Student: What is the target, and where is its site?

Tutor: It is flavoredoxin from an unclassified Actinomycetota bacterium, possibly just one domain. The site comprises two loop segments and a neighboring stretch of helix. Every structure and binding effect here is a computed prediction, with no experimental measurement behind it.

Student: The target sequence is: MKIERKPSTALLPAPVVLLSVAGLDKDKSNIITLAWAGTVCSDPPMLSVAIRPTRHSHRLVDAAREFVVNVPRADQLTEVDLAGVWSGAEHDKFAELGFTATPASRVAAPLIEECPINIECVVRHQLALGAHDLYLAEIVAVQYDEDVLDARGRVQTRELAPVAYMEGEYWSLGRRIGIYGGAAKASGRR

The starting binder, our initial template, is: MSSKWRDFARRVLFMLAVRAARENGADADSDDARARIAEAVDDALDHMSEDEIERELRELGKI

Predicted complex (target, then binder):
Amino acid sequence: MKIERKPSTALLPAPVVLLSVAGLDKDKSNIITLAWAGTVCSDPPMLSVAIRPTRHSHRLVDAAREFVVNVPRADQLTEVDLAGVWSGAEHDKFAELGFTATPASRVAAPLIEECPINIECVVRHQLALGAHDLYLAEIVAVQYDEDVLDARGRVQTRELAPVAYMEGEYWSLGRRIGIYGGAAKASGRR
Amino acid sequence: MSSKWRDFARRVLFMLAVRAARENGADADSDDARARIAEAVDDALDHMSEDEIERELRELGKI
Repeated sequence: MKIERKPSTALLPAPVVLLSVAGLDKDKSNIITLAWAGTVCSDPPMLSVAIRPTRHSHRLVDAAREFVVNVPRADQLTEVDLAGVWSGAEHDKFAELGFTATPASRVAAPLIEECPINIECVVRHQLALGAHDLYLAEIVAVQYDEDVLDARGRVQTRELAPVAYMEGEYWSLGRRIGIYGGAAKASGRR
Repeated sequence: MSSKWRDFARRVLFMLAVRAARENGADADSDDARARIAEAVDDALDHMSEDEIERELRELGKI
């Protein structure tokens, strides 16, 4: 039996990311935790992030038109949560969270060194949706910790410990349960 | 040999200079204006070591 609920944001789970963006004028570079992020295109490679216009980082992204999406580990949960709760107008998040800001290779926003994946992004489109603005960004570089790559340069997904968000809760992943296309091969069905 | 600090600082300082020019009503969009800004940024960086560049970026709050 189904129970109908009012329209709500029920696409679960959402990936947890840390967006870093250059400070402009006298502002320090800032970090914000986002869960409403996703890959939206493979060629050119693009992702989306949704940011409330009331957040300090929204003003910085609007001005800079560039940012880094950093993929945290589950053991950084305290920092992840505080970066989402605090305002960059009131906190120097790099300093207070113990994150190391390092140079990006293609954008003016800093990397978060402690995150195993850093995705350097340039804004291509922006849509005002209501409570959030949607930024569609082209990925212009990707940095990986060497520890998450194998000898052939492939991502060792078991070395990642990403964080998911559902219903006000943070979740780690469990074990891998399959590989894309594996069911089709095993069944002989194409 | 270009350092990661110099390359990053060039991008940061160029972005800040373009924004400052626009806010003062100066041309920041023509090829000539952008070339002059880029040259001024490169001239400033040419007189700095990597350690000085890192320190300056940290003092500005960009790192």

What happens with phenylalanine in place of Met15, which sits in binder helix 1 against target Leu24, Ala64 and Ala108?

Tutor: It is predicted to impair binding. No reliable pose emerges, and the contacts don't explain why, since both side chains are hydrophobic. The template stays.

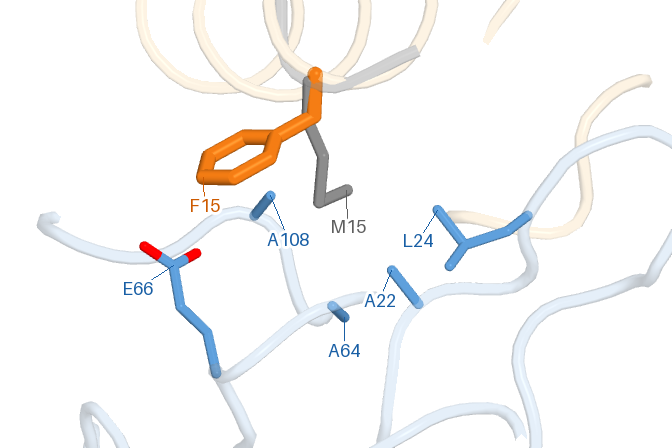
Phenylalanine in place of Met15, overlaid on the template pose near target Leu24, Ala64 and Ala108, with the old side chain gray, the new one orange and target residues blue. Here and below, any dashes link polar atoms that lie close in one sampled model; the text counts only contacts that most of the models share.

Student: Take leucine in place of Phe8, glutamate in place of Gly61 and arginine in place of Lys62. Phe8 lies against target Pro103, Ala104 and Ala108 through Pro110. In the binder's tail, Gly61 and Lys62 hydrogen-bond to target Ser29, and Lys62 also to the backbone of Gly23, Asp25 and Asp27.

Tutor: Predicted affinity falls sharply, with no dependable placement. Losing the broad ring or the flexible glycine could hurt, but the effects can't be separated.

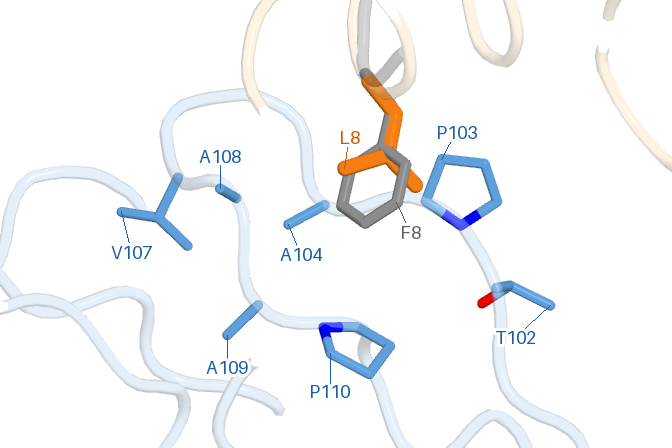
Leucine in place of Phe8, overlaid on the template pose near target Pro103, Ala104 and Pro110.

Student: What about glutamine in place of Arg11, threonine in place of Arg58 and tyrosine in place of Lys62? Arg11 hydrogen-bonds to the backbone of target Ala104, Ser105 and Val107, Arg58 grazes Ala101, and Lys62 holds the Gly23 loop.

Tutor: This candidate is inferior by the score, and its pose is uncertain. Arginine can donate hydrogen bonds to several carbonyls at once, which the shorter glutamine may not match, though the other mutations could also matter.

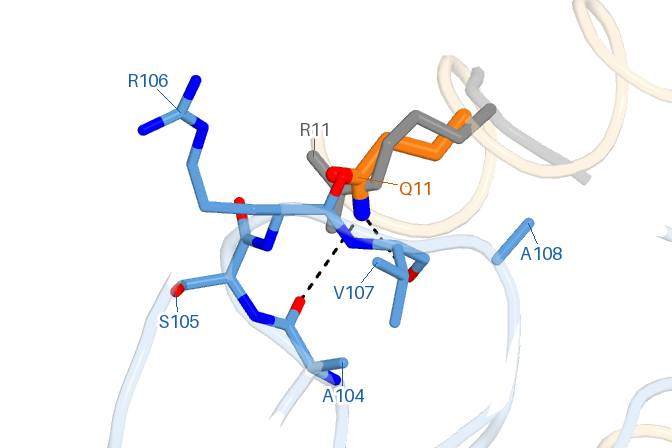
Glutamine in place of Arg11, beside target Ala104 through Ala108.

Student: And glutamine in place of Lys62 alone, at that same Gly23 loop?

Tutor: The modelled interface improves, making this the template. Gln62 keeps its contact and backbone hydrogen bond with target Gly23, but loses the bonds to Asp25, Asp27 and Ser29. Binder Met15 also lets go of Ala108, and Ile63 of Pro103. These losses don't explain the gain; perhaps a neutral amide is easier to bury here than a charge.

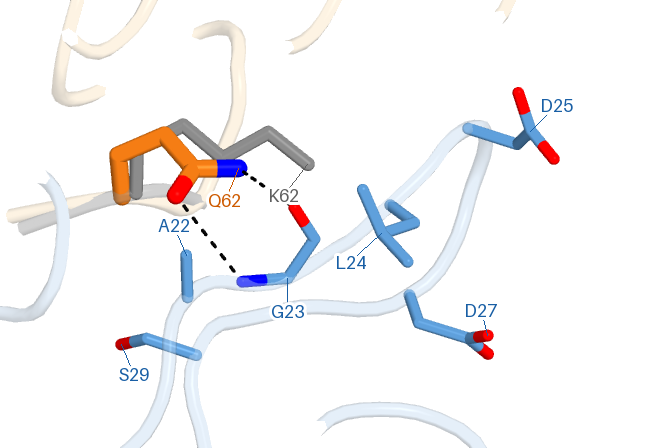
Glutamine in place of Lys62, near target Gly23, Asp25, Asp27 and Ser29.

Student: Consider glycine in place of Arg11, isoleucine in place of Val12, asparagine in place of Gln62 and valine in place of Ile63. Arg11 now bonds to target Ser105 and rests along Arg106 through Ala108. Val12 touches Ala108, Gln62 meets Gly23, and Ile63 meets Ala101 and Thr102.

Tutor: The combination is expected to reduce affinity greatly, and no convincing pose remains. Glycine removes the side chain and tends to loosen a helix, while both tail residues lose reach. Any of these may contribute.

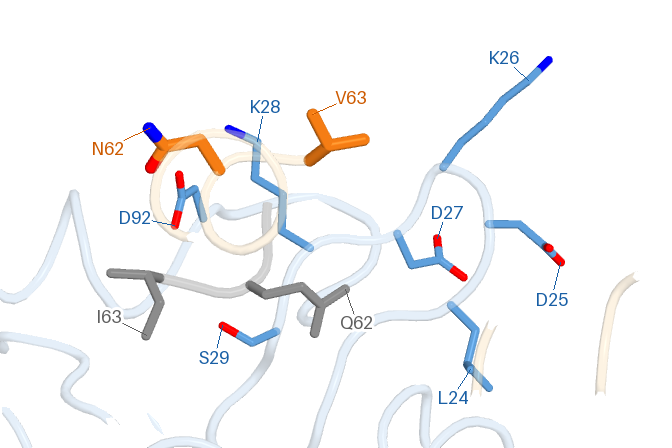
Asparagine in place of Gln62 and valine in place of Ile63, overlaid on the template pose near target Leu24 through Ser29.

Student: Suppose we have leucine in place of Phe8, tyrosine in place of Arg11, proline in place of Gln62 and leucine in place of Ile63. Those residues touch the target's Pro103 to Pro110 stretch, Gly23, Ala101 and Thr102.

Tutor: The modelled interface deteriorates badly, leaving the binder's position unresolved. Proline cannot donate a hydrogen bond, and helix 1 loses two well-connected side chains, so several causes are plausible.

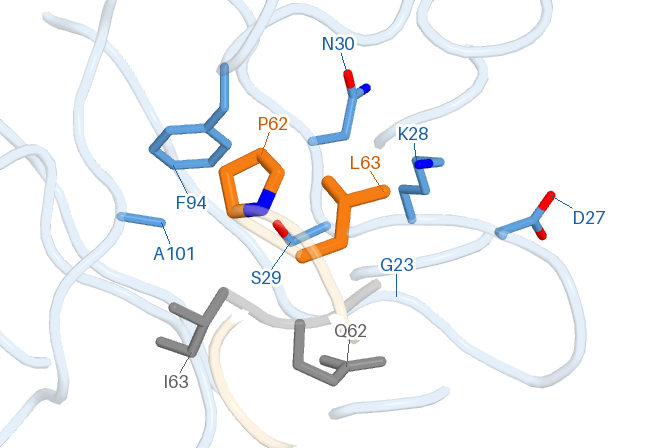
Proline in place of Gln62 and leucine in place of Ile63, overlaid on the template pose near target Gly23, Ser29 and Ala101.

Student: How about arginine in place of Lys4, tryptophan in place of Phe8 and glutamine in place of Ala44? Lys4 touches target Pro103 and bonds to its backbone, Phe8 covers the proline and alanine patch, and Ala44, in helix 2, has no stable target contact.

Tutor: Predicted affinity rises, and all three enter the template. Trp8 covers the same patch and adds hydrogen bonds to the backbone of target Val107 and Ala108. Arg4 touches Pro103 without the bond, and Gln44 stays clear. Binder Met15 regains Ala108, while Ile63 loses Thr102. Tryptophan's ring NH, which phenylalanine lacks, is a likely contributor, though it isn't isolated.

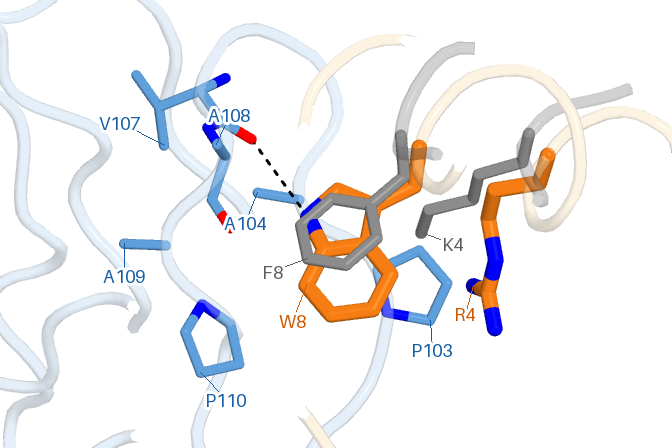
Tryptophan in place of Phe8 and arginine in place of Lys4, near target Pro103, Val107 and Ala108.

Student: Take aspartate in place of Trp5, isoleucine in place of Arg11 and aspartate in place of Glu23. Trp5 leans on target Thr102 and Pro103, Arg11 bonds to Ser105, and Glu23 sits near the similarly charged Asp25.

Tutor: By the score this is far inferior, with no trustworthy pose. Aspartate probably suits the proline surface poorly, isoleucine's side chain cannot hydrogen-bond, and binder position 23 stays negative.

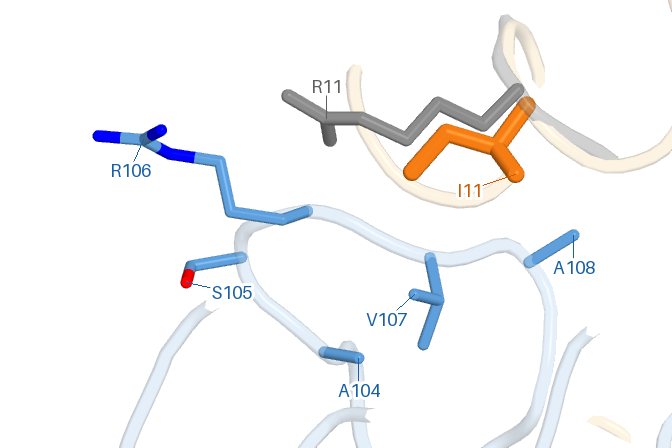
Isoleucine in place of Arg11, overlaid on the template pose near target Ser105 through Ala108.

Student: What of phenylalanine in place of Trp8, aspartate in place of Glu23 and asparagine in place of Leu60? Trp8 bonds to target Val107 and Ala108, Glu23 is near Asp25, and Leu60, in helix 3, just brushes Asp27.

Tutor: They are predicted to impair binding severely, and the pose becomes unreliable. Phenylalanine gives up the ring's hydrogen bonds, but earlier templates manage with it, so the other mutations may share responsibility.

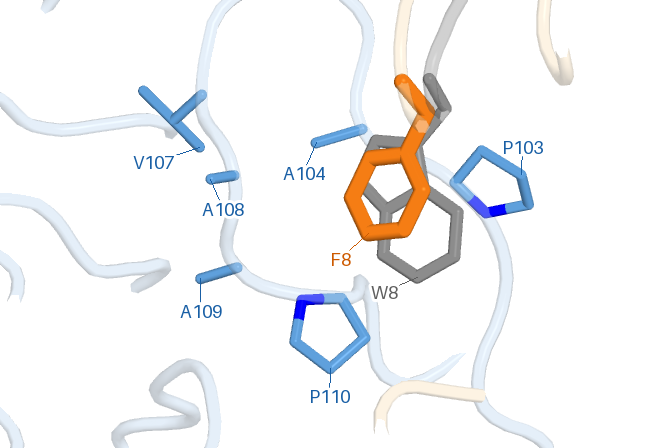
Phenylalanine in place of Trp8, near target Pro103, Val107 and Ala108.

Student: Consider valine in place of Met1, leucine in place of Met15, glycine in place of Ala40 and lysine in place of Glu54. Only Met15 consistently touches the target, currently at Ala22, Ala64 and Ala108.

Tutor: This set is expected to enhance affinity and is carried forward. Leu15 keeps target Ala64 and Ala108 but drops Ala22, and the other three still make no lasting contact. Binder Arg19 regains a salt bridge with Asp25. That bridge or the less flexible leucine may help, but no single mutation can take credit.

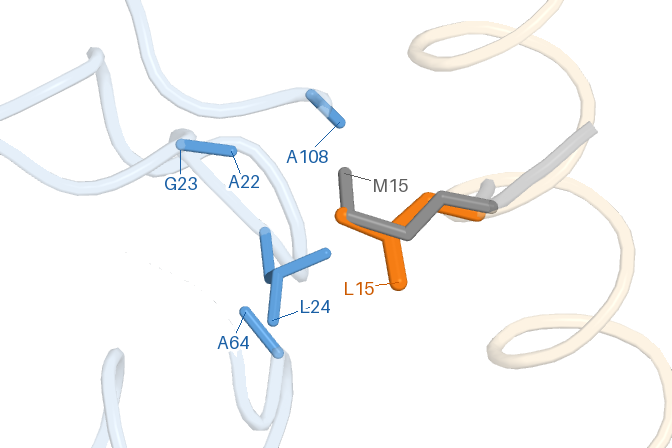
Leucine in place of Met15, near target Ala22, Ala64 and Ala108.

Student: And tyrosine in place of Arg19, which forms that bridge and touches target Ala63?

Tutor: The candidate is superior by the score and becomes the template. Tyr19 lies against target Leu24, Asp25 and Ala63, and binder Glu23 is no longer close to Asp25. Ring packing and reduced repulsion apparently outweigh the salt bridge, which may be worth little when exposed to water.

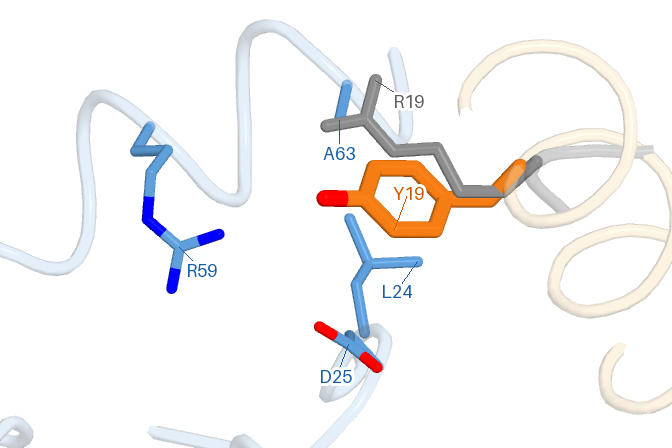
Tyrosine in place of Arg19, near target Leu24, Asp25 and Ala63.

Student: How about tyrosine in place of Leu15, glycine in place of His47 and lysine in place of Glu56? Leu15 now touches target Leu24, Ala64 and Ala108; the others have no persistent partner.

Tutor: They are predicted to improve binding, so the template takes all three. Tyr15 contacts target Ala22, Leu24, Ala63 and Ala64, giving up Ala108, while Tyr19 loses Asp25. Gly47 and Lys56 stay out of the interface. The ring may fit this nonpolar patch well, yet phenylalanine fares poorly here in the starting binder. The hydroxyl, the changed surroundings or the accompanying mutations could make the difference.

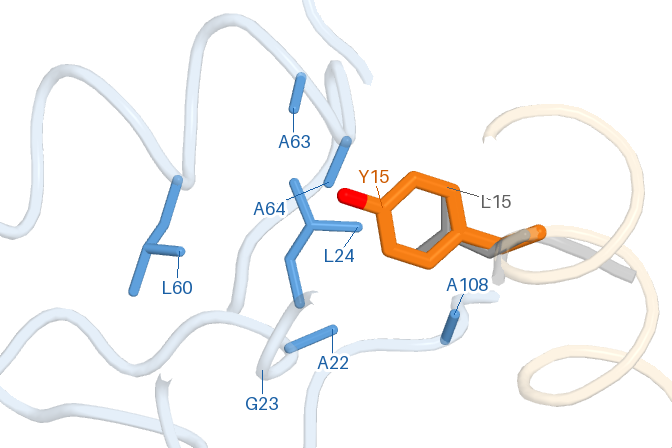
Tyrosine in place of Leu15, near target Ala22, Leu24, Ala63 and Ala64.

Student: What about tryptophan in place of Arg4, which rests on target Pro103?

Tutor: Predicted affinity falls, so Arg4 stays. Trp4 hardly reaches Pro103. A flexible chain, as in lysine or arginine, probably settles against it more easily than a rigid ring.

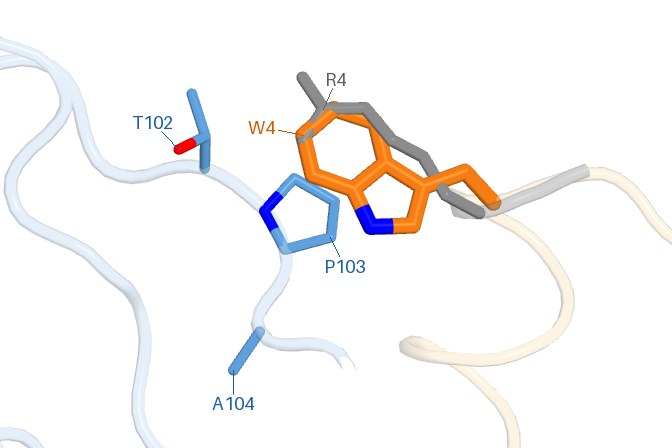
Tryptophan in place of Arg4, near target Thr102, Pro103 and Ala104.

Student: Take leucine in place of Arg11, proline in place of Leu16 and isoleucine in place of Gln62. Arg11 bonds to target Ser105 near the positive Arg106, Leu16 touches Leu24, and Gln62 bonds to Gly23 and, through its own backbone, Ser29.

Tutor: The modelled interface deteriorates greatly, with no credible pose. Proline likely disrupts helix 1, and neither of the other new side chains can hydrogen-bond.

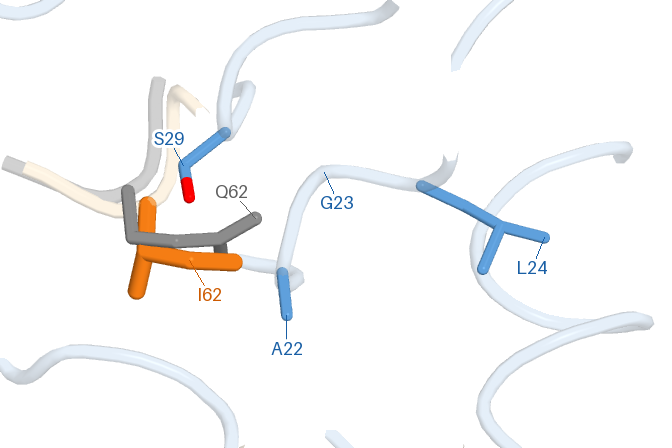
Isoleucine in place of Gln62, near target Gly23 and Ser29.

Student: Suppose we have glutamate in place of Arg11, alanine in place of Val12 and asparagine in place of Leu16, where the template touches target Ser105 through Ala108, and Leu24.

Tutor: That is expected to reduce affinity steeply, and the placement is uncertain. Glutamate might attract target Arg106, but it cannot donate to backbone carbonyls. The other mutations probably weaken nonpolar packing too.

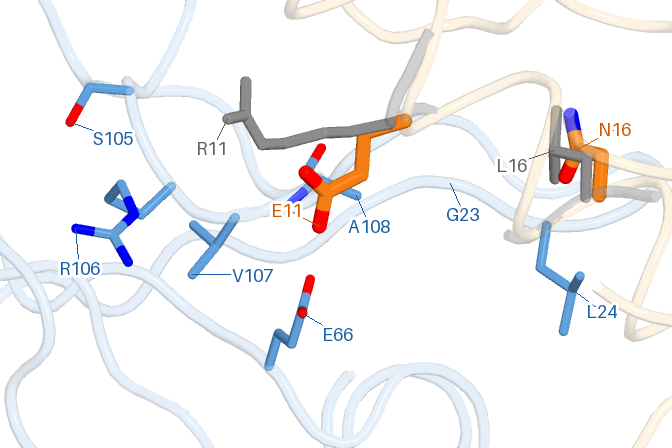
Glutamate in place of Arg11 and asparagine in place of Leu16, overlaid on the template pose near target Leu24 and Arg106.

Student: And glycine in place of both Arg11 and Leu16, with alanine in place of Val12, facing those same target residues?

Tutor: Predicted affinity falls a long way, without a settled pose. Trimming three side chains likely removes packing, and two glycines may destabilize the helix.

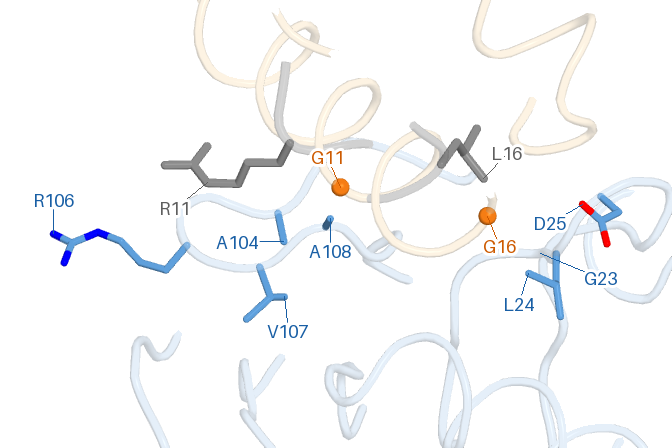
Glycine in place of Arg11 and Leu16, near target Leu24 and Arg106 through Ala108.

Student: Which design is best overall?

Tutor: The template that gains Tyr15, Gly47 and Lys56. It is far superior to the start by the score, and its interface is confidently predicted. Its sequence is: VSSRWRDWARRVLFYLAVYAARENGADADSDDARARIAEGVDDQLDGMSEDEIKRKLRELGQI

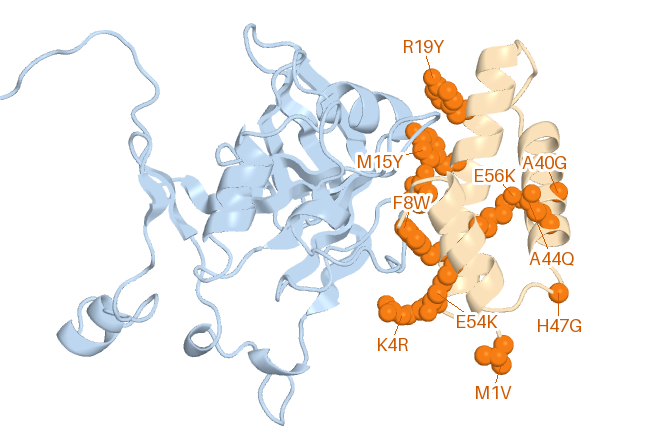
The final complex, with the target pale blue, the binder pale orange and side chains that differ from the start as orange spheres.

Student: So what does this target want from a binder?

Tutor: The predictions favor an interface carried by helix 1, combining nonpolar packing with hydrogen bonds to the target's loop backbone. Binder Trp8 does both, covering Pro103, Ala104 and Pro110 while bonding to Val107 through Ala109. Arg11 bonds to Ser105; every candidate replacing it fares worse, although each has other mutations too.

They also favor tyrosines at binder positions 15 and 19, with Leu16, around target Leu24 and the adjacent alanines. The evidence is cleanest for Tyr19, which is changed alone. Flexible Arg4 and aromatic Trp5 meet Pro103, and small, nonpolar Val12 meets Ala108. In the tail, Gly61 bonds to Ser29, neutral Gln62 holds Gly23, and Ile63 touches Ala101.

The predictions argue against tryptophan at position 4 and, in the starting context, phenylalanine at 15. More tentatively, avoid shrinking the ring at 8, losing Arg11, or putting proline or glycine into the binding face of helix 1.